Client: Which part of the target does this binder cover?

Consultant: Mainly one face of a helix near the C-terminus, where glutamates surround small and nonpolar side chains. The target is an SRPBCC family protein from Actinomycetes, and the binder is a nanobody. All structures and binding outcomes here are computed rather than measured.

Client: The target sequence is: MFTIESHVVIARAPEDVFRFVADQTNAPKWQSGLIEVRRLTPGPIGVGTEQAFVRRVAGRRFEARNRFVRFEPGRLVAFEINDGSISGDVEYRVEPHSAGTLLTCVMRMTTHGLTRLAEPILRRAIEREVRQSDPELVAILESEAESSAGLASAA

The starting nanobody is: QVQLQESGGGLVQAGGSLRLSCAASGNTSPIYVMGWYRQAPGKEREFVASITRRGTTYYADSVKGRFTISRDNAKNTVYLQMNSLKPEDTAVYYCAVRVILWDGPLEATTYWGQGTQVTVSS

Here is the predicted structure of the unmutated complex.
């Protein structure tokens, strides 16, 4: 089992950050390697919401399902992953910050069977993905606010 | 430290065009947003355009359809093509870039250029 934790500050109101992140159909806009996310369950986002995640890995398309297991409107959303080889939990939490919002992501992942032998490689690959994706998330949320308001960004 | 070098400003008649460039140097951290801001005399600095590392673009309403932002990630350079210029576009134009410092504060750091004057005569 391994844990990856990331923190970013976004010059945007917490409710706006949460709304964008909690709607996982936005994830392909900022997560590299993610082609598409489709909502599989009807109704408002909440515990039990399921989504199909489609990724491209080595030129091939893979689809996995994720399910929301914790949901605190405006504050926290968490979903679990299980494909038999890897199981895990991903949590996004927003908190007010003097410069806008502190977004925290915690990924708790467990490898099973033969995949345990590749765990150090998998951990590094996920860390690299987060480092590449988090800046794009910040860029999108801050740039949309600037474009809508016509204001210069806070320096 | 990131250093920004702007170029391409000047004097142009209304209806004319200018192309601004801004090259960033001195930092190994990825630049996730590059953009342009402007400040006319007696006014607050305002947003003009920005572009993300993946090429998503944003524009102020006052410049949509006339200005085009682009970037070259290999050169860490952002461009602003300004067409159909109007006297009200007269301002000092500032390049800005945002980076996340992995060993620094949790929030992004913005670096600003020195500015380049654009003057549009009637």
């Amino acid at each position: 089992m391994f844990t990856i934790e990331s923190h970013v500050v976004i010059a945007r109101a917490p409710e706006d950050v949460f709304r964008f992140v909690a709607d996982q159909t936005n994830a392909p806009k900022w997560q590299s390697g993610l082609i598409e996310v489709r909502r599989l369950t009807p109704g408002p986002i909440g515990v039990g919401t399921e989504q199909a995640f489609v990724r491209r890995v080595a030129g091939r398309r893979f689809e996995a399902r994720n399910r929301f297991v914790r949901f605190e409107p405006g504050r926290l959303v968490a979903f679990e992953i299980n494909d038999g080889s890897i199981s895990g939990d991903v949590e996004y939490r927003v908190e007010p910050h003097s410069a806008g919002t502190l977004l925290t992501c915690v990924m708790r992942m467990t490898t099973h069977g033969l995949t345990r032998l590749a765990e150090p490689i998998l951990r590094r690959a996920i860390e690299r993905e987060v480092r590449q994706s988090d800046p794009e998330l910040v860029a999108i949320l801050e740039s949309e606010a600037e474009s809508s308001a016509g204001l210069a960004s806070a320096a | 430290q990131v250093q920004l070098q702007e170029s391409g400003g000047g004097l142009v008649q209304a209806g004319g065009s200018l192309r601004l460039s801004c090259a960033a140097s001195g930092n190994t951290s990825p630049i996730y947003v590059m953009g342009w801001y402007r400040q006319a005399p007696g006014k607050e600095r305002e947003f003009v355009a920005s572009i993300t590392r993946r090429g998503t673009t944003y524009y102020a309403d006052s410049v949509k359809g006339r200005f085009t932002i682009s970037r070259d990630n290999a050169k860490n350079t952002v461009y602003l093509q300004m067409n159909s210029l109007k006297p009200e576009d007269t301002a000092v134009y500032y390049c800005a870039v945002r980076v996340i410092l992995w060993d620094g504060p949790l929030e992004a750091t913005t670096y600003w250029g020195q500015g380049t004057q654009v003057t549009v005569s009637s």

Numbering is sequential along each chain, not an antibody scheme. What does the first step, Tyr58Trp with Glu107Trp, do?

Consultant: Tyr58, in the binder's CDR2 loop, rests against target Ser143, Glu144 and Ser147, while Glu107 in CDR3 touches target Val9. Predicted affinity is lower, and no reliable binding arrangement emerges. Tryptophan may be too bulky, but neither mutation can be singled out.

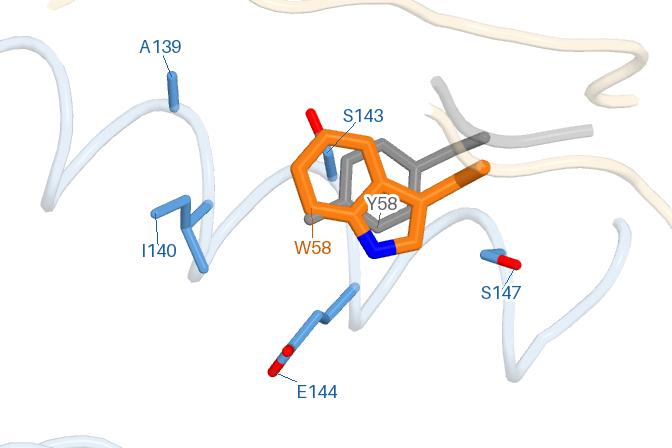
Tyr58Trp near target Ile140, Ser143, Glu144 and Ser147, with the old side chain gray, the new one orange and target residues blue. Throughout, dashed lines are the polar contacts of just the one model drawn; the text goes by what most predictions agree on, which may be fewer bonds.

Client: What about Ser50Asp with Arg53Lys, again on the starting design?

Consultant: Both are in CDR2, where Ser50 hydrogen-bonds to target Ser143 and Arg53 grazes target Glu136. The pair lowers predicted affinity. Both contacts survive, and binder Arg98 gains a hydrogen bond to target Ser143, so the contacts don't explain the decline. An added negative charge may be unwelcome beside this acidic helix.

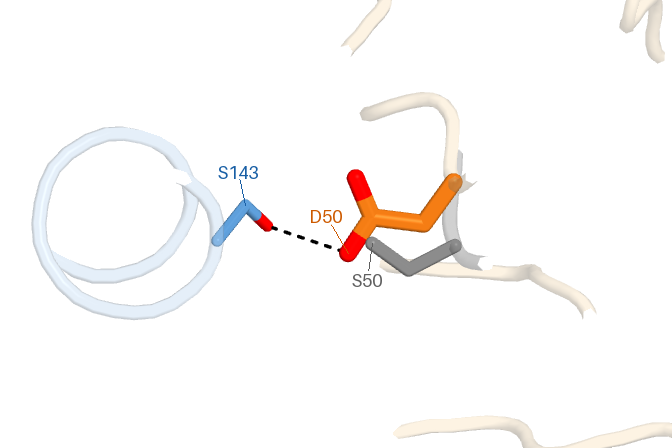
Ser50Asp beside target Ser143.

Client: And Tyr59Thr alone?

Consultant: Tyr59 in CDR2 hydrogen-bonds through its backbone to target Ser147. With threonine, predicted affinity is lower and the binder's placement is uncertain. Threonine has the same backbone, so perhaps the tyrosine ring supports the nanobody's local shape.

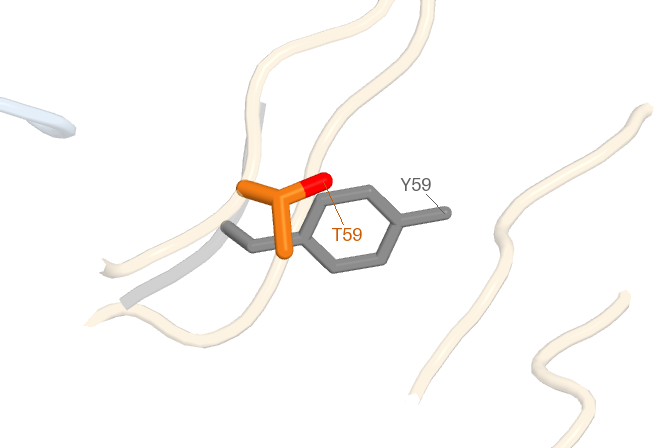
Tyr59Thr, with no target residue close enough to be drawn.

Client: How do Tyr32Arg and Ile100Val fare together?

Consultant: Tyr32 in CDR1 covers target Pro135, Val138 and Ala139, and Ile100 in CDR3 leans on the same proline. Predicted affinity is far lower, with no dependable model of the complex. A charged side chain and a shortened one plausibly cover this nonpolar patch poorly. The starting design remains the best so far.

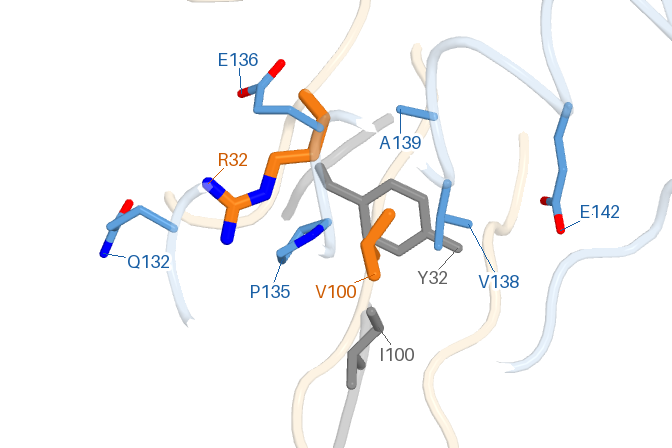
Tyr32Arg and Ile100Val around target Pro135, Val138 and Ala139.

Client: What happens with Tyr58Phe?

Consultant: This removes only the hydroxyl from the ring lying against target Ser143, Glu144 and Ser147. Predicted affinity is far higher, making this the best design so far. Phe58 keeps target Ser143 and Glu144 but exchanges Ser147 for Ile140. Binder Tyr59 loses its bond to target Ser147, while binder Arg45 gains a backbone hydrogen bond with target Ala152. The likely benefit is a fully nonpolar ring settling against isoleucine.

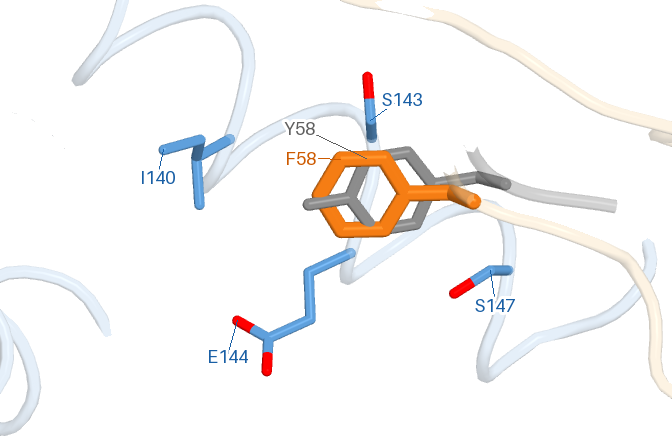
Tyr58Phe among target Ile140, Ser143, Glu144 and Ser147.

Client: Carrying Phe58 forward, what do Val33Asn and Pro105Thr do?

Consultant: Val33 in CDR1 touches target Ala139, and Pro105 in CDR3 just brushes target Val9. This step gives higher predicted affinity, so both mutations are kept. Asn33 retains the alanine contact and adds a hydrogen bond to target Ser143, whereas Thr105 makes no lasting contact. The new bond is a plausible cause, though neither mutation is tested alone.

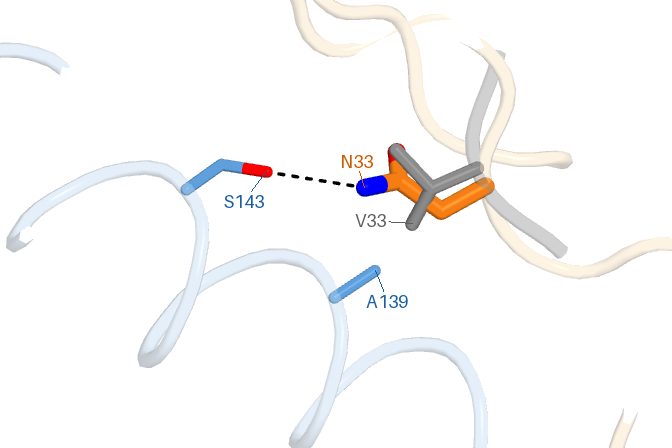
Val33Asn beside target Ala139 and Ser143.

Client: What about Phe58Met on that design?

Consultant: Phe58 sits against target Ile140, Ser143 and Glu144. Methionine leaves predicted affinity far lower. It keeps the serine and glutamate contacts but misses the isoleucine. Binder Arg54 also loses hydrogen bonds to target Lys29 and Glu136, although binder Tyr59 regains its bond to target Ser147. Being nonpolar seems insufficient here; the ring's shape probably matters too.

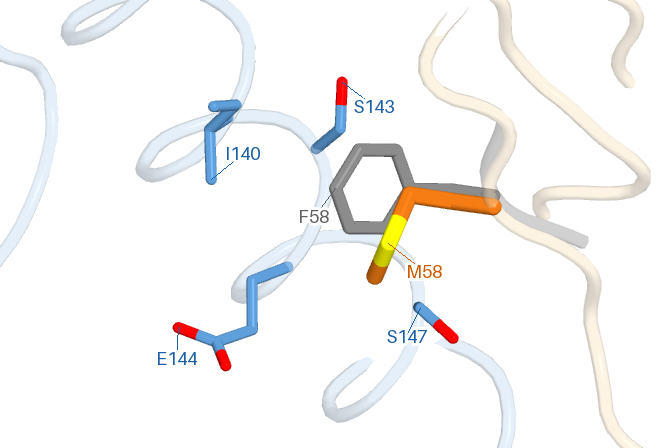
Phe58Met near target Ile140, Ser143, Glu144 and Ser147.

Client: And Thr52Leu with Glu107Met?

Consultant: Thr52 in CDR2 hydrogen-bonds to target Glu136 and nestles against it and Ala139. Binder Glu107 now has no consistent partner. Predicted affinity comes out far lower, and the binder cannot be placed reliably. Leucine lacks the hydroxyl and needs more room, which may explain this, though Glu107Met could contribute.

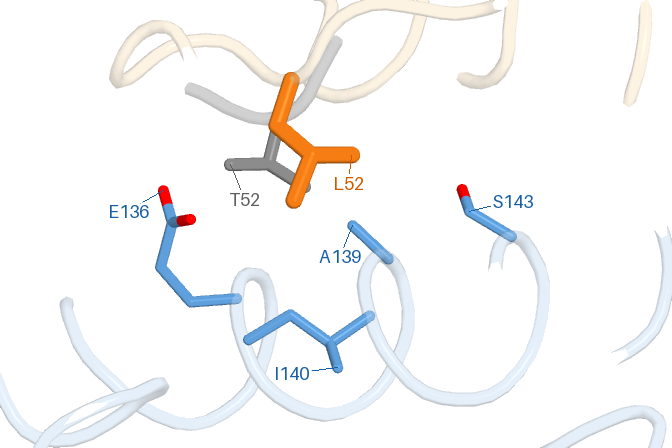
Thr52Leu near target Glu136, Ala139, Ile140 and Ser143.

Client: What comes of Ile100Met with Trp102Ser?

Consultant: Within CDR3, Ile100 touches target Pro135, while Trp102 no longer holds its starting contact with target Arg131. Predicted affinity is about the same, so neither mutation is adopted at this step. Met100 still reaches the proline and Ser102 finds no regular partner, suggesting that little changes at the interface.

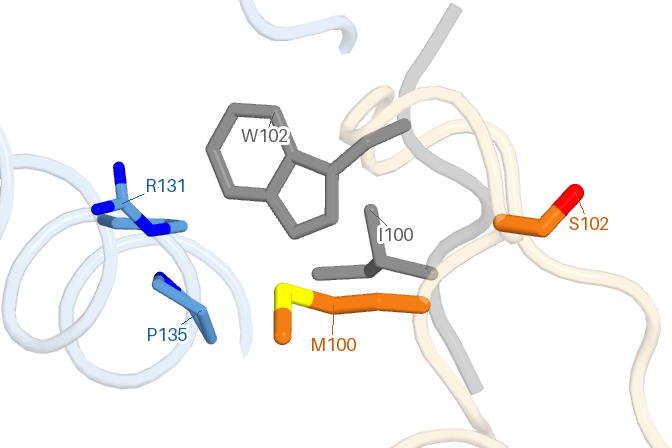
Ile100Met and Trp102Ser with target Arg131 and Pro135.

Client: How about Arg54His together with Phe58Met?

Consultant: Arg54 in CDR2 touches target Ser32 and Glu136, hydrogen-bonds to the backbone of target Lys29, and bonds through its own backbone to that glutamate. Phe58 covers target Ile140, Ser143 and Glu144. The result is far lower predicted affinity, without a trustworthy structure. Histidine may lack arginine's reach, but Phe58Met is already very costly alone, so histidine's share is unknown.

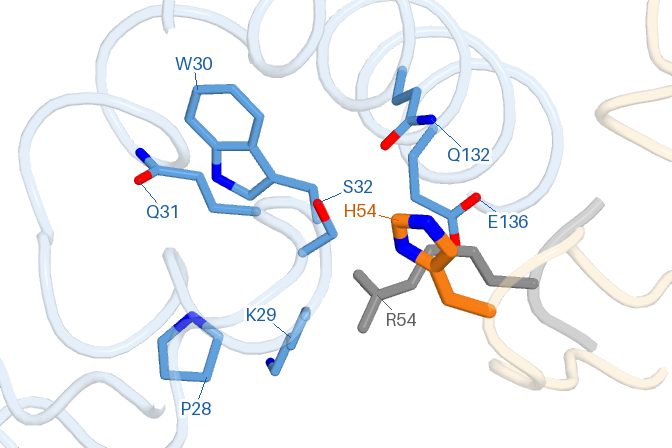
Arg54His near target Lys29, Trp30, Ser32 and Glu136.

Client: What does Ile100Met do by itself?

Consultant: Again it replaces the isoleucine resting on target Pro135. Predicted affinity is essentially unchanged, and Ile100 stays. Met100 touches target Pro135 and Val138, and binder Thr105 reaches target Val8. Either nonpolar side chain apparently serves, and extra contacts need not bring a gain.

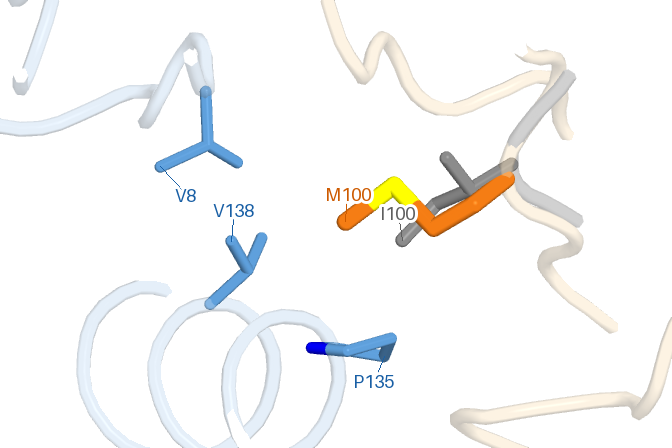
Ile100Met with target Val8, Pro135 and Val138.

Client: And Phe58Thr with Leu106Phe?

Consultant: Phe58 lies on target Ile140, Ser143 and Glu144, and Leu106 in CDR3 meets target Val8. Predicted affinity is far lower than for the best design so far. Thr58 retains only the serine, and binder Tyr32 loses target Val138, although binder Thr56 picks up target Ile140. Phe106 touches target Val8, Pro135 and Val138 and forms a backbone hydrogen bond with target His7. Losing the ring at position 58 probably outweighs those gains, in line with Phe58Met.

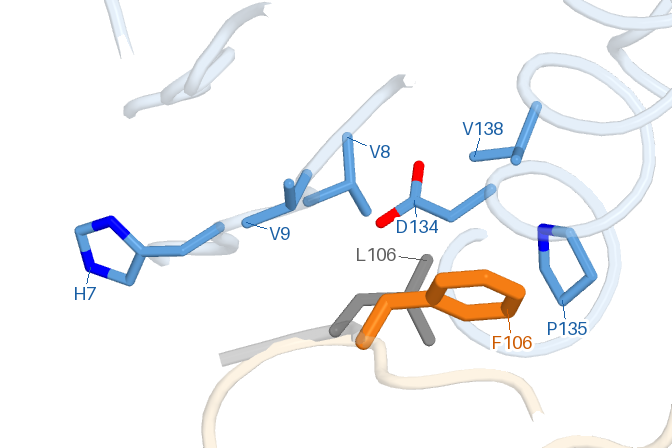
Leu106Phe among target His7, Val8, Pro135 and Val138.

Client: What is the effect of Tyr32Lys with Ser50Arg?

Consultant: Tyr32 spans target Pro135, Val138 and Ala139, and Ser50 bonds to target Ser143. Together the mutations make predicted affinity far lower. Arg50 keeps that bond, touches target Ala139 and forms a salt bridge with target Glu146, but Lys32 holds only the proline. The binder shifts, and its Asn33 loses target Ala139 and Ser143. Matching the helix's charge seems a poor substitute for a close fit.

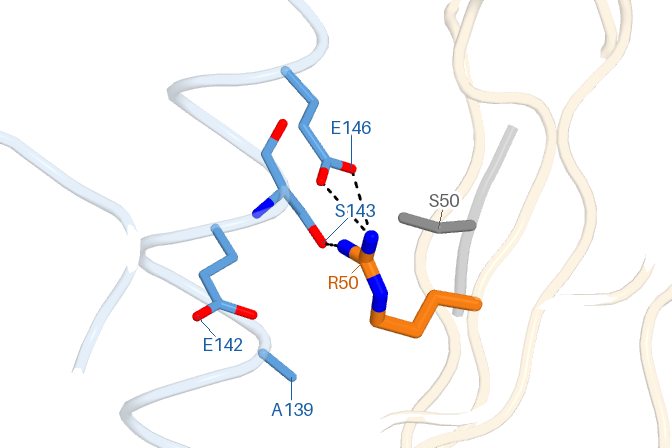
Ser50Arg near target Ala139, Glu142, Ser143 and Glu146.

Client: What about Thr52Tyr alone?

Consultant: Thr52 fits against target Glu136 and Ala139, hydrogen-bonding to the glutamate. With tyrosine, predicted affinity is far lower and no convincing complex emerges. Tyrosine also has a hydroxyl, but at the end of a large ring. Taken with the step containing Thr52Leu, this suggests a site with room only for something small.

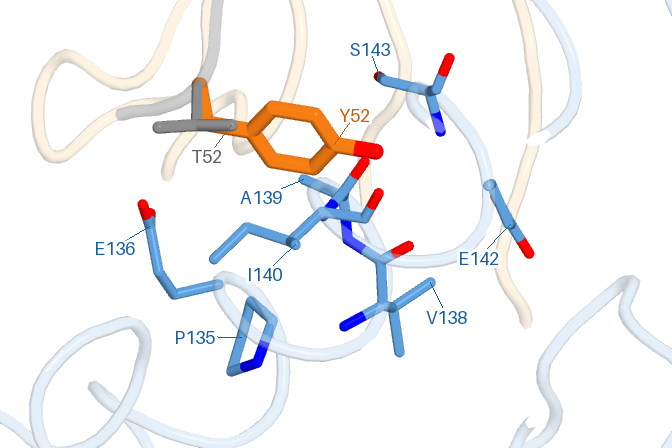
Thr52Tyr laid onto the earlier design's pose, near target Glu136, Ala139 and Ile140.

Client: How do Arg98Lys and Trp102Ser fare?

Consultant: Arg98 in CDR3 forms a salt bridge with target Glu142, while Trp102 has no stable target contact. Predicted affinity is higher, and both mutations join the best design so far. Lys98 keeps the salt bridge and Ser102 stays unengaged, so the contacts don't explain the gain. Trp102Ser appears neutral alongside Ile100Met, hinting that lysine fits better, but Arg98Lys is not tested alone.

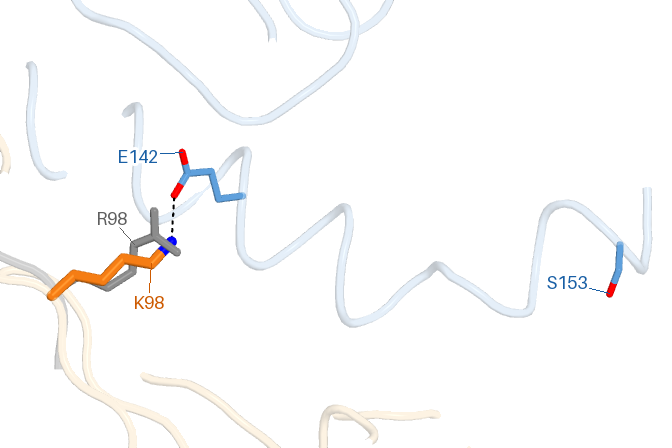
Arg98Lys with target Glu142 and Ser153.

Client: From there, what do Phe58Trp and Ile100Leu do?

Consultant: Phe58 contacts target Ile140, Ser143 and Glu144, and Ile100 contacts target Pro135. This pair has lower predicted affinity. Leu100 keeps the proline, but Trp58 trades target Ile140 for Ser147, resembling the original tyrosine. Binder Leu106 loses target Pro135 and Val138, while gains elsewhere include a hydrogen bond from binder Tyr32 to target Glu142. The lost nonpolar packing may be responsible, through either mutation.

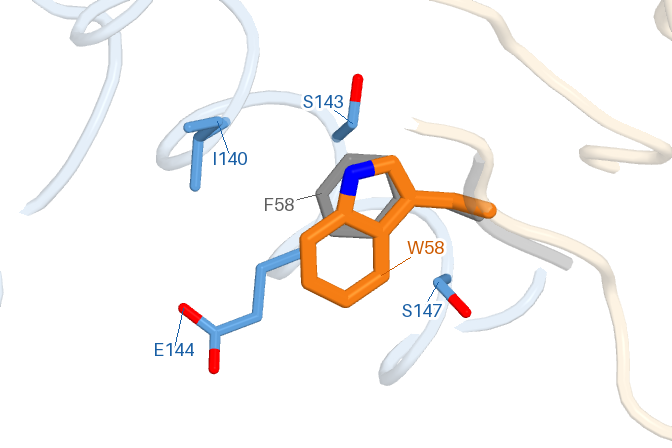
Phe58Trp near target Ile140, Ser143, Glu144 and Ser147.

Client: Which design is best overall?

Consultant: The one carrying Val33Asn, Tyr58Phe, Arg98Lys, Trp102Ser and Pro105Thr. Its predicted affinity is far higher than the starting design's, and its interface is modelled with confidence.

Its sequence is: QVQLQESGGGLVQAGGSLRLSCAASGNTSPIYNMGWYRQAPGKEREFVASITRRGTTFYADSVKGRFTISRDNAKNTVYLQMNSLKPEDTAVYYCAVKVILSDGTLEATTYWGQGTQVTVSS

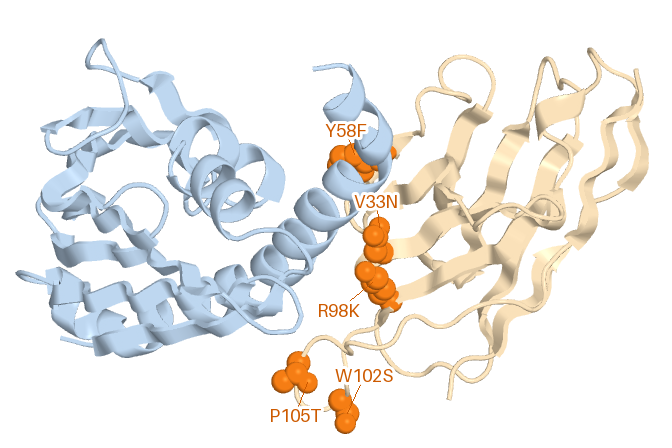
The whole final complex, with the target pale blue, the binder pale orange and side chains that differ from the start as orange spheres.

Client: So what does this target want from a binder?

Consultant: The predictions favor a close fit along the helix, most clearly through phenylalanine at binder position 58. Of the residues tried there, it alone is seen reaching target Ile140. They also favor a small hydrogen-bonding residue, Thr52, beside target Glu136.

Paired mutations give less direct support for aromatic Tyr32 over target Pro135, Val138 and Ala139, small neutral polar Asn33 and Ser50 at target Ser143, and positive Lys98 opposite target Glu142. Position 100 accepts isoleucine or methionine against target Pro135. Completing the modelled interface, binder Arg54 reaches the backbone of target Lys29, binder Leu106 joins the nonpolar patch, and framework residues Tyr37 and Phe47 lie against target Glu146.

The predictions argue against replacing Phe58 or adding bulk at position 52 and, more tentatively, against shrinking Tyr59 or charging positions 32 and 50. They favor preserving the snug packing, even over gaining a salt bridge.